# Side-chain swaps in a nanobody against an ArsR family regulator

The nanobody covers a surface of a bacterial ArsR family transcriptional regulator formed by the N-terminus and first helix, a central helix end and loop, and the C-terminal tail.

Target sequence: MPGYDQLIAEHLRLTILRCLDDQPDYALNESLLLDLVERFGFAPSQDRLATQLAWLAEQGLIGLGGPAQCRVATLTRRGQDVAKGRAHAPGVKRPRPGETAWA

Starting nanobody: QVQLVESGGGLVQAGGSLRLSCAASGFIRNIPLMAWYRQAPGKQRELVAAIYVFGDTSYADFVKGRFTISRGNAKNTVYLQMNSLSVEDTAVYYCATKEYGRRGTFKDYWGQGTQVTVSS

Predicted structure:
Amino acid sequence: MPGYDQLIAEHLRLTILRCLDDQPDYALNESLLLDLVERFGFAPSQDRLATQLAWLAEQGLIGLGGPAQCRVATLTRRGQDVAKGRAHAPGVKRPRPGETAWA
Amino acid sequence: QVQLVESGGGLVQAGGSLRLSCAASGFIRNIPLMAWYRQAPGKQRELVAAIYVFGDTSYADFVKGRFTISRGNAKNTVYLQMNSLSVEDTAVYYCATKEYGRRGTFKDYWGQGTQVTVSS
């Protein structure tokens, strides 16, 4: 199925950023993120989610911290700009104008 | 088991419009993405448009704003509104999705396809 897996990865990354942007402190631990993305129809393993978080951190879109057994992802300012469509990061889904308001 | 059935194809004059439908049946829980593909004679199957469970959409560059993917009220039907059709849009159009399992397993689902023919 050509291109499908890339679309899923790009959208999962955007969904992670959006979940963090919805928090009062812009932060979630990995366990809560796993539960939240499952509600959107993504079913990543814990390892797959950890890989996506590492990738997002390498791009400067999130910070990762806290104890190894309870890592916390925190949205950066650039990560928020990408989540809201104000900036673009290759490998993250870019919303079309007007699409992000449909929930 | 998921089954996908396309409809709405046919013959249309260049500049005309068609609306394709994809009905999904079987037990479907939170499929994250539904997609339209097409295959023109002598070409490989290519992604046309995709819609996410929460309404975000993606389009191939060749769509250039002419097509709109949407979801029906019942959430088990996906539409492709195709406007300003040209002969280059002649193809079999397929509805598709992928189901992911817990250990990274997956299963592809394709519809049977619906023919779209655009005459000059």

Initially, the binder's framework and CDR3 gather around target M1, CDR1 lies against target Y4, L7 and I8, and CDR2 reaches target H11, F40 and the tail. All structures and binding outcomes here are computed, not measured.

Numbering is sequential along each chain. Every swap is in the binder, and each design is built from and compared with the reference, the best design so far.

## D to L at position 56, D to E at position 108

In CDR2, D56 packs against and hydrogen-bonds to target H11 and forms a salt bridge with target R18. In CDR3, D108 touches target M1. The prediction for these swaps is that binding goes up.

L56 lies against target K93, P95 and E99, while E108 keeps the methionine contact. Nonpolar packing on the tail may outweigh the lost salt bridge, though neither swap is tested alone. This design becomes the reference.

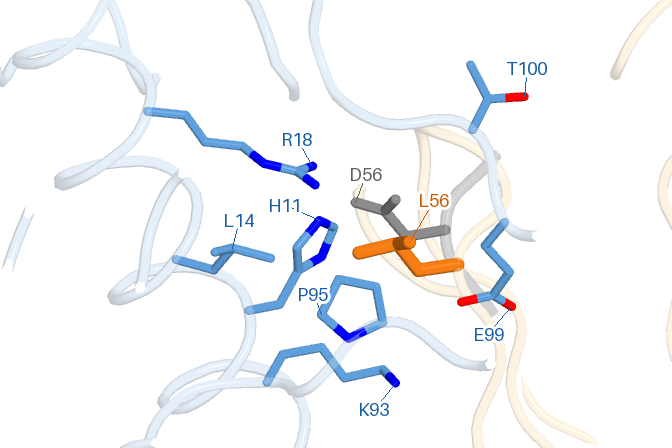
D to L at position 56 (old side chain gray, new orange), with target H11, R18, K93, P95 and E99 in blue. Here and below, any dashes link polar atoms that lie close in one sampled model; the text counts only contacts that most of the models share.

## R to G at position 29, P to Y at position 32

In CDR1, R29 has no lasting target contact, and P32 rests on target I8. The pair is expected to weaken binding greatly.

Y32 adds contacts with target G41, F42 and the A43 backbone, but the nanobody shifts and its L56 loses target P95. Removing proline and adding glycine may loosen CDR1. The reference stands.

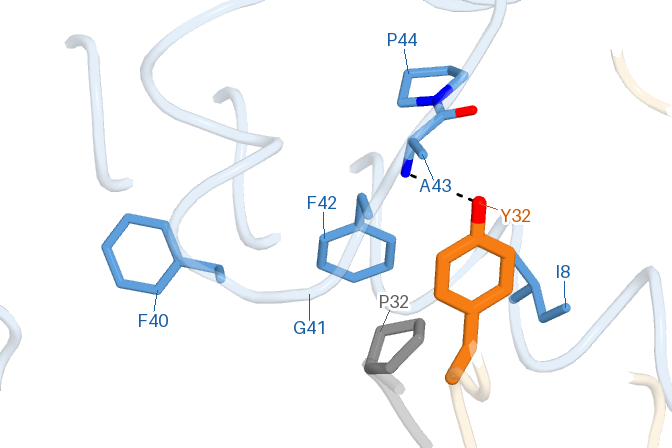
P to Y at position 32, with target I8 and F40 through P44.

## T to I at position 57, K to D at position 98

T57 in CDR2 hydrogen-bonds to target K93 and E99 through its backbone, and to E99 through its hydroxyl. K98 in CDR3 contacts target M1 and Y4 and pairs with target D5. The swaps render the binder far less potent at binding in the model.

No reliable pose emerges. Isoleucine lacks the hydroxyl, and aspartate could repel target D5, so either may contribute. Both are discarded.

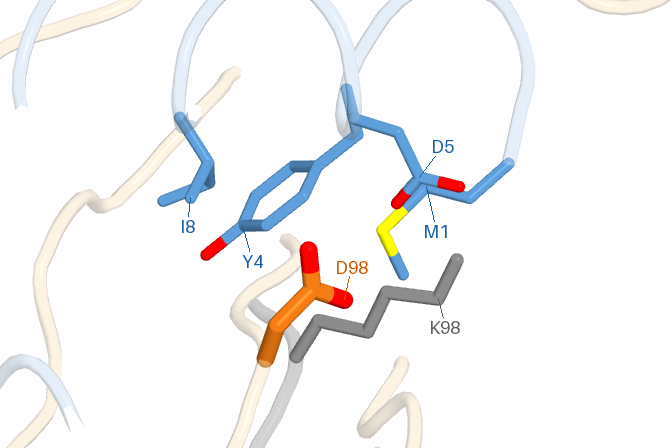
K to D at position 98, overlaid on the reference pose, with target M1, Y4, D5 and I8.

## E to F at position 108, Y to M at position 109

Binder E108 sits against target M1, which binder Y109 only grazes. Here the computed call is that binding is sharply down.

The nanobody cannot be placed with confidence, so contacts offer no explanation. A bulky ring may fit poorly beside the target's N-terminus. Neither swap is kept.

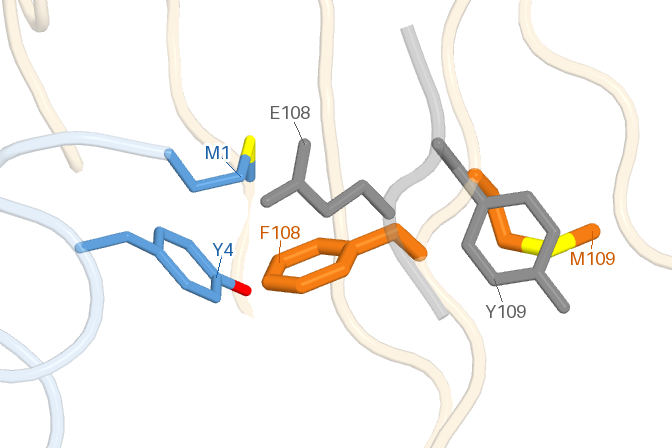
E to F at position 108 and Y to M at position 109, with target M1 and Y4.

## T to A at position 57, Y to F at position 109

Binder T57 bonds to target K93 and E99, while binder Y109 skims target M1. Removing both hydroxyls is predicted to weaken binding.

A57 retains the backbone bond to target K93 but loses both bonds to E99. That loss is the likely cost, despite new packing of binder A35 on target Y4. The reference is unchanged.

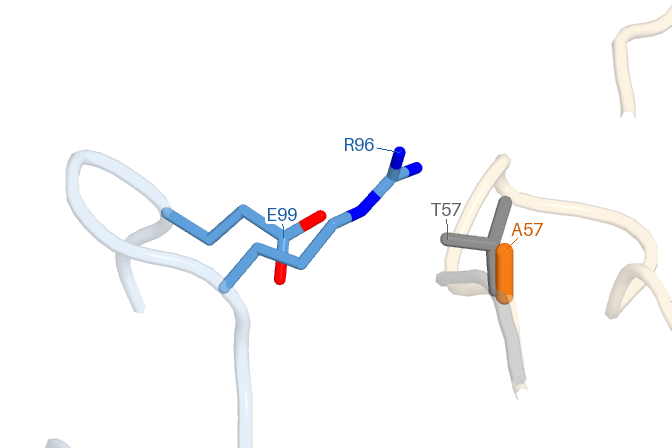
T to A at position 57, with target R96 and E99.

## K to F at position 98, R to L at position 102

In CDR3, K98 engages target M1, Y4 and D5, and R102 brushes target S45. These swaps leave the modelled binder much less able to bind.

Its placement becomes uncertain. An aromatic ring at position 98 may crowd target M1 and Y4, although the lost arginine could also matter. Both swaps are dropped.

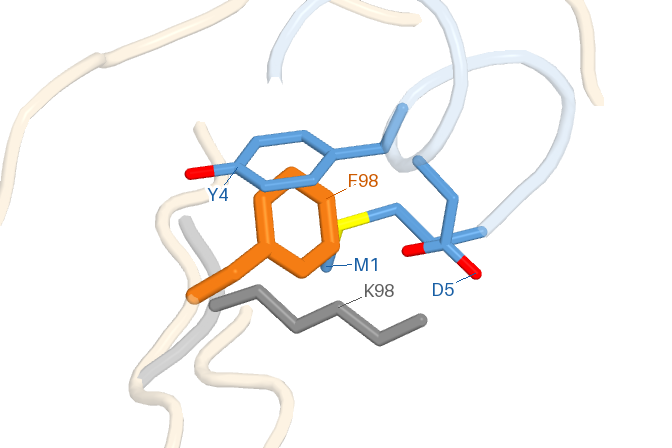
K to F at position 98, overlaid on the reference pose, with target M1, Y4 and D5.

## Y to L at position 52, K to Y at position 98

Y52 in CDR2 leans on target H11, and binder K98 lies along target M1 and Y4, paired with D5. The prediction has binding steeply down.

Again no dependable pose results. A second aromatic at position 98 fits the idea of limited room, but the effect of L52 cannot be separated. The reference holds.

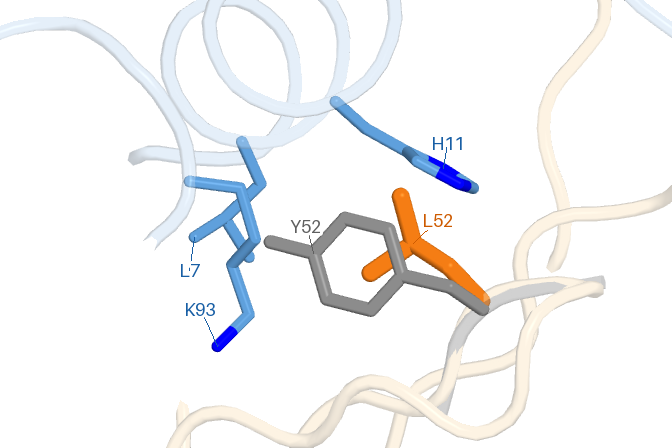
Y to L at position 52, overlaid on the reference pose, with target L7, H11 and K93.

## T to K at position 57, R to S at position 102

Binder T57 holds target K93 and E99, whereas binder R102 scarcely reaches target S45. The expectation is that this pair weakens binding.

K57 bonds only to target K93, and S102 makes no stable contact. Binder S58 gains a bond to target K93, but binder Y59 loses target R96 and binder Y100 its bond to target D5. A positive charge apparently cannot replace threonine's hydroxyl beside the glutamate. Neither swap carries forward.

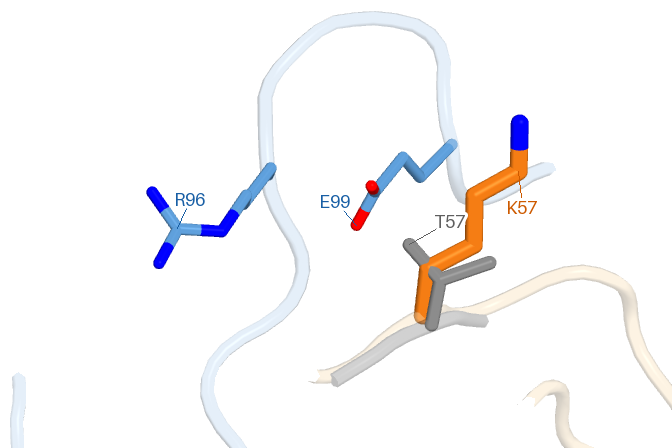
T to K at position 57, with target R96 and E99.

## L to I at position 56, T to R at position 57

Binder L56 covers target K93, P95 and E99, next to the hydrogen bonds of binder T57. The swaps render the binder less potent in predicted binding.

I56 touches target H11 and K93 but leaves P95 and E99. R57 keeps only the backbone bonds, and binder Y59 loses target R96. A looser hold on the tail probably explains the result. The reference stays.

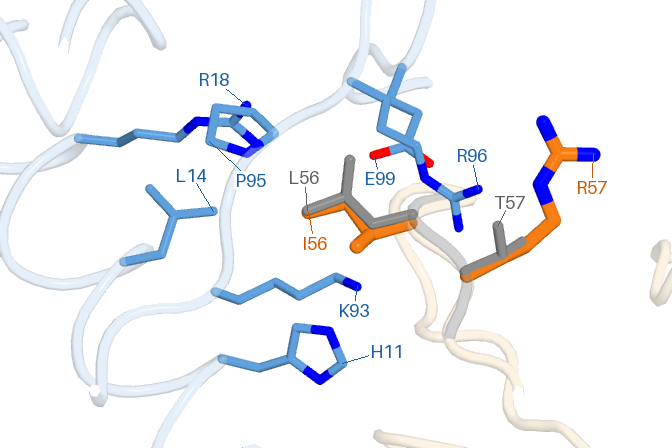
L to I at position 56 and T to R at position 57, with target H11, K93, P95, R96 and E99.

## Y to N at position 100, G to N at position 104

In CDR3, Y100 hydrogen-bonds to target D5 and packs against I8, while G104 grazes target R48. The computed call is that binding is about flat.

N100 only skims target G41 to A43, but N104 bonds to target R48 and binder R102 gains a backbone bond with target A43. Gains and losses plausibly cancel, and the reference is retained.

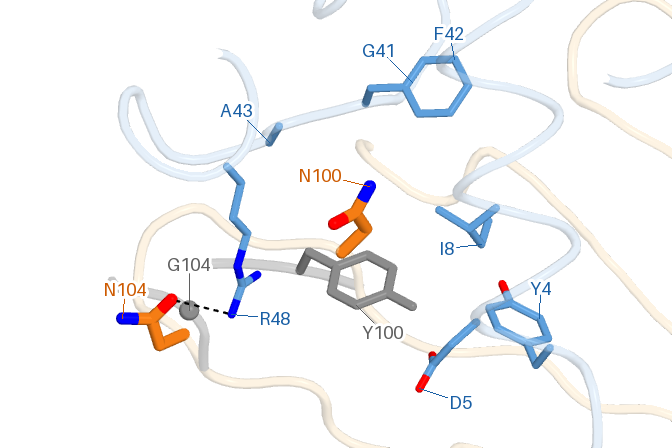
Y to N at position 100 and G to N at position 104, with target D5, I8, A43 and R48.

## F to L at position 54, S to D at position 58

In CDR2, F54 rests on target F40, and S58 lightly touches target L7 and K93. These swaps are expected to strengthen binding.

L54 contacts target F40 and W102. D58 packs against target L7, hydrogen-bonds to H11 and forms a salt bridge with K93, and binder A35 meets target Y4. The carboxylate seems well placed between helix and tail, though leucine may share the credit. This design becomes the reference.

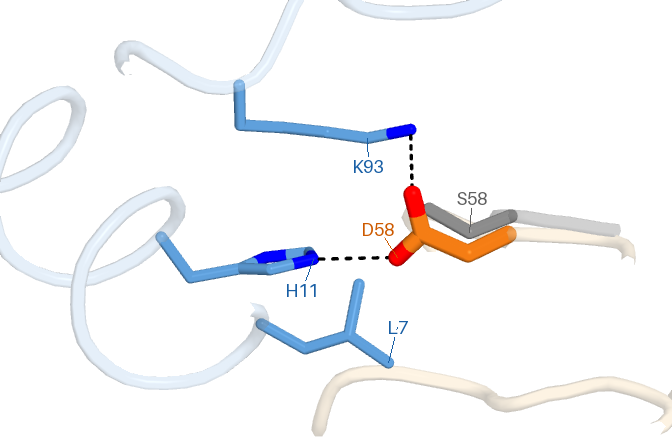
S to D at position 58, with target L7, H11 and K93.

## L to F at position 33, Y to L at position 109

L33 in CDR1 nestles among target Y4, L7, I8 and H11, with a backbone bond to Y4. Binder Y109 brushes target M1. The pair makes the binder far less potent at binding in the model.

F33 keeps those neighbours but loses the bond, and packing by binder Y52, A96 and Y100 is reduced. The larger ring may wedge the binder away from the helix, although L109 could contribute. Both swaps are discarded.

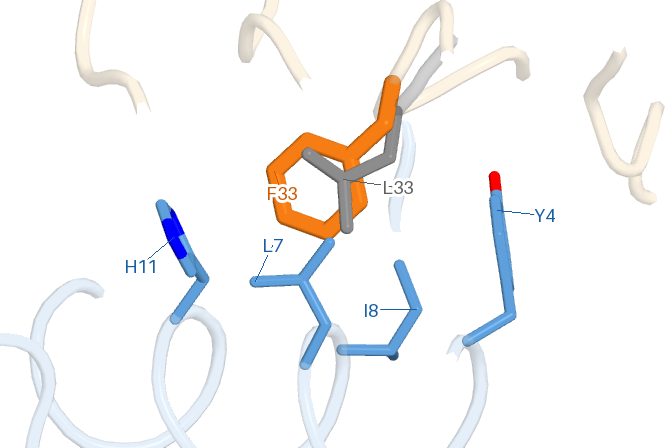
L to F at position 33, with target Y4, L7, I8 and H11.

## Y to S at position 52, K to V at position 98

Binder Y52 now contacts target H11 and F42 and bonds to the F40 backbone. Binder K98 still engages target M1, Y4 and D5. The prediction has binding up.

S52 hardly reaches target H11. V98 gives up the salt bridge but preserves the packing on target M1 and Y4 and the backbone bond to Y4. A compact nonpolar side chain thus appears sufficient, though no new contact explains the gain. This design becomes the reference.

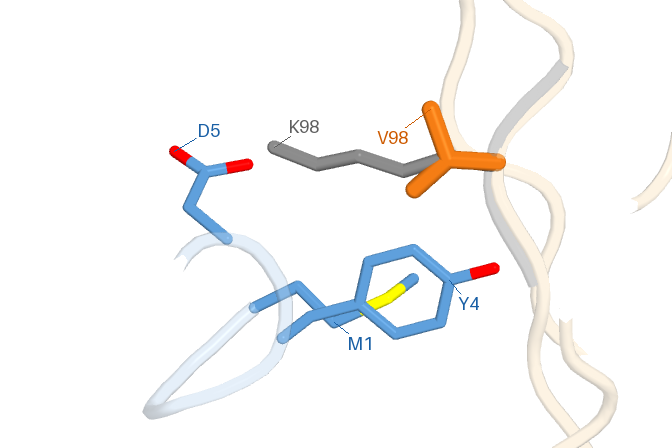
K to V at position 98, with target M1, Y4 and D5.

## A to L at position 50, T to H at position 57

In CDR2, A50 just reaches target L7, and T57 bonds to target K93 and E99. Enlarging both is expected to weaken binding severely.

No trustworthy pose is found. Leucine may crowd the helix, and histidine may disrupt bonding to the tail. Neither swap is kept.

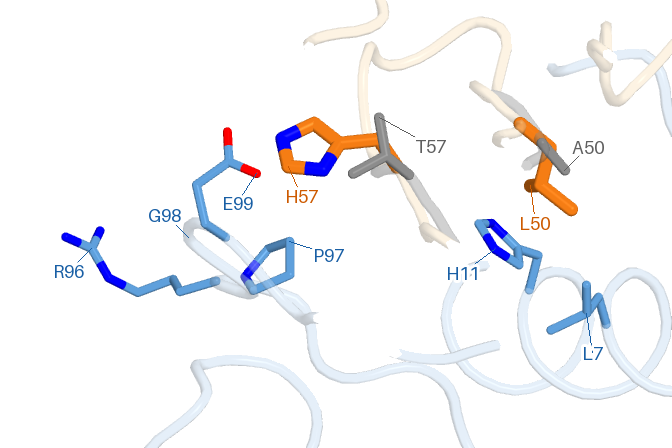
A to L at position 50 and T to H at position 57, with target L7, H11, R96 and E99.

## P to T at position 32, D to N at position 58

Binder P32 touches target I8, G41 and F42. Binder D58 engages target L7, H11 and K93 but sits near the like charge of target E10. The computed call is that binding is essentially flat.

T32 keeps similar packing and bonds to the target G41 backbone. N58 retains the bond to target H11, and relief of repulsion may offset its lost salt bridge. The reference stands.

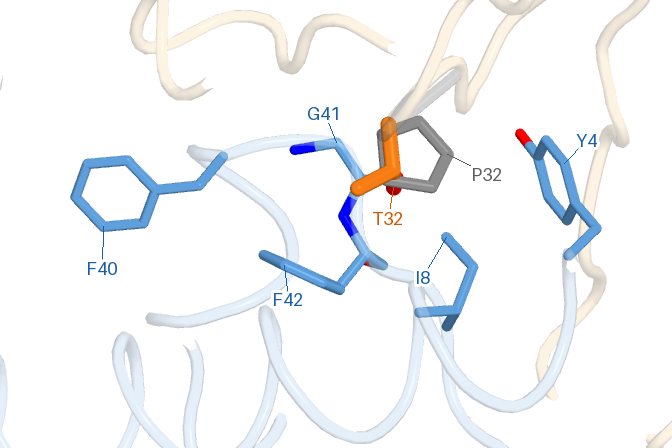
P to T at position 32, with target I8, G41 and F42.

## S to N at position 52, E to L at position 108

Binder S52 grazes target H11, and binder E108 lies against target M1. This pair is predicted to weaken binding.

N52 hydrogen-bonds to target H11, while L108 moves to target Y4 and the pose shifts. Despite some new bonds, binder Y37 loses target P2 and binder L33 loses target I8. This disturbance around the target's N-terminus is the probable cost. Both swaps are dropped.

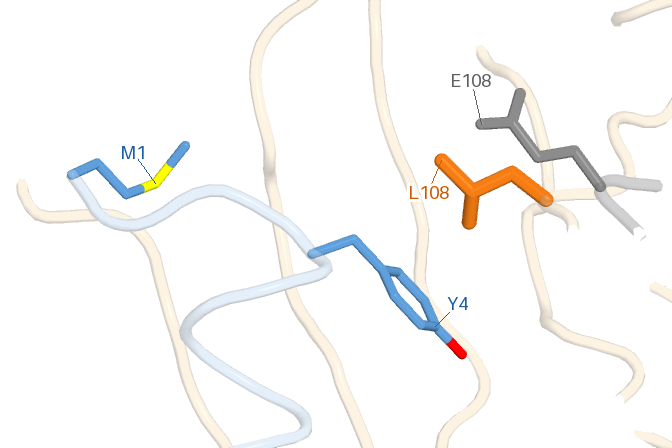
E to L at position 108, with target M1 and Y4.

## What the target wants from a binder

The best design combines Y to S at position 52, F to L at 54, D to L at 56, S to D at 58, K to V at 98 and D to E at 108. Its interface is confidently modelled, and its predicted binding is far better than at the start.

Final nanobody: QVQLVESGGGLVQAGGSLRLSCAASGFIRNIPLMAWYRQAPGKQRELVAAISVLGLTDYADFVKGRFTISRGNAKNTVYLQMNSLSVEDTAVYYCATVEYGRRGTFKEYWGQGTQVTVSS

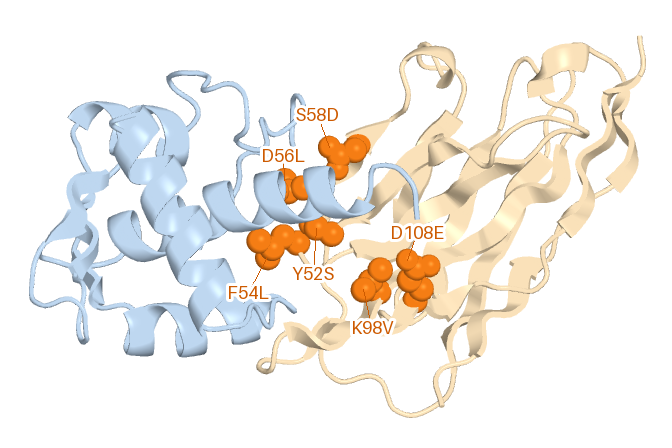
The final complex, with the target pale blue, the binder pale orange and the changed side chains as orange spheres.

At the target's N-terminus and first helix, the predictions favor aliphatic packing from binder L33 and V98, each with a backbone bond to target Y4. Binder Y37, W110 and an acidic residue at 108 surround target M1.

In CDR2, they favor leucine at 54 against target F40 and W102, leucine at 56 against the tail, and threonine at 57 for its bond to target E99. Aspartate or asparagine at 58 can bond to target H11, and serine suffices at 52.

Designs with aromatics at 32, 33 or 98, hydrophobic residues at 108, or any tested replacement for T57 are predicted to bind less well. Because every swap comes paired with another, these preferences remain inferences.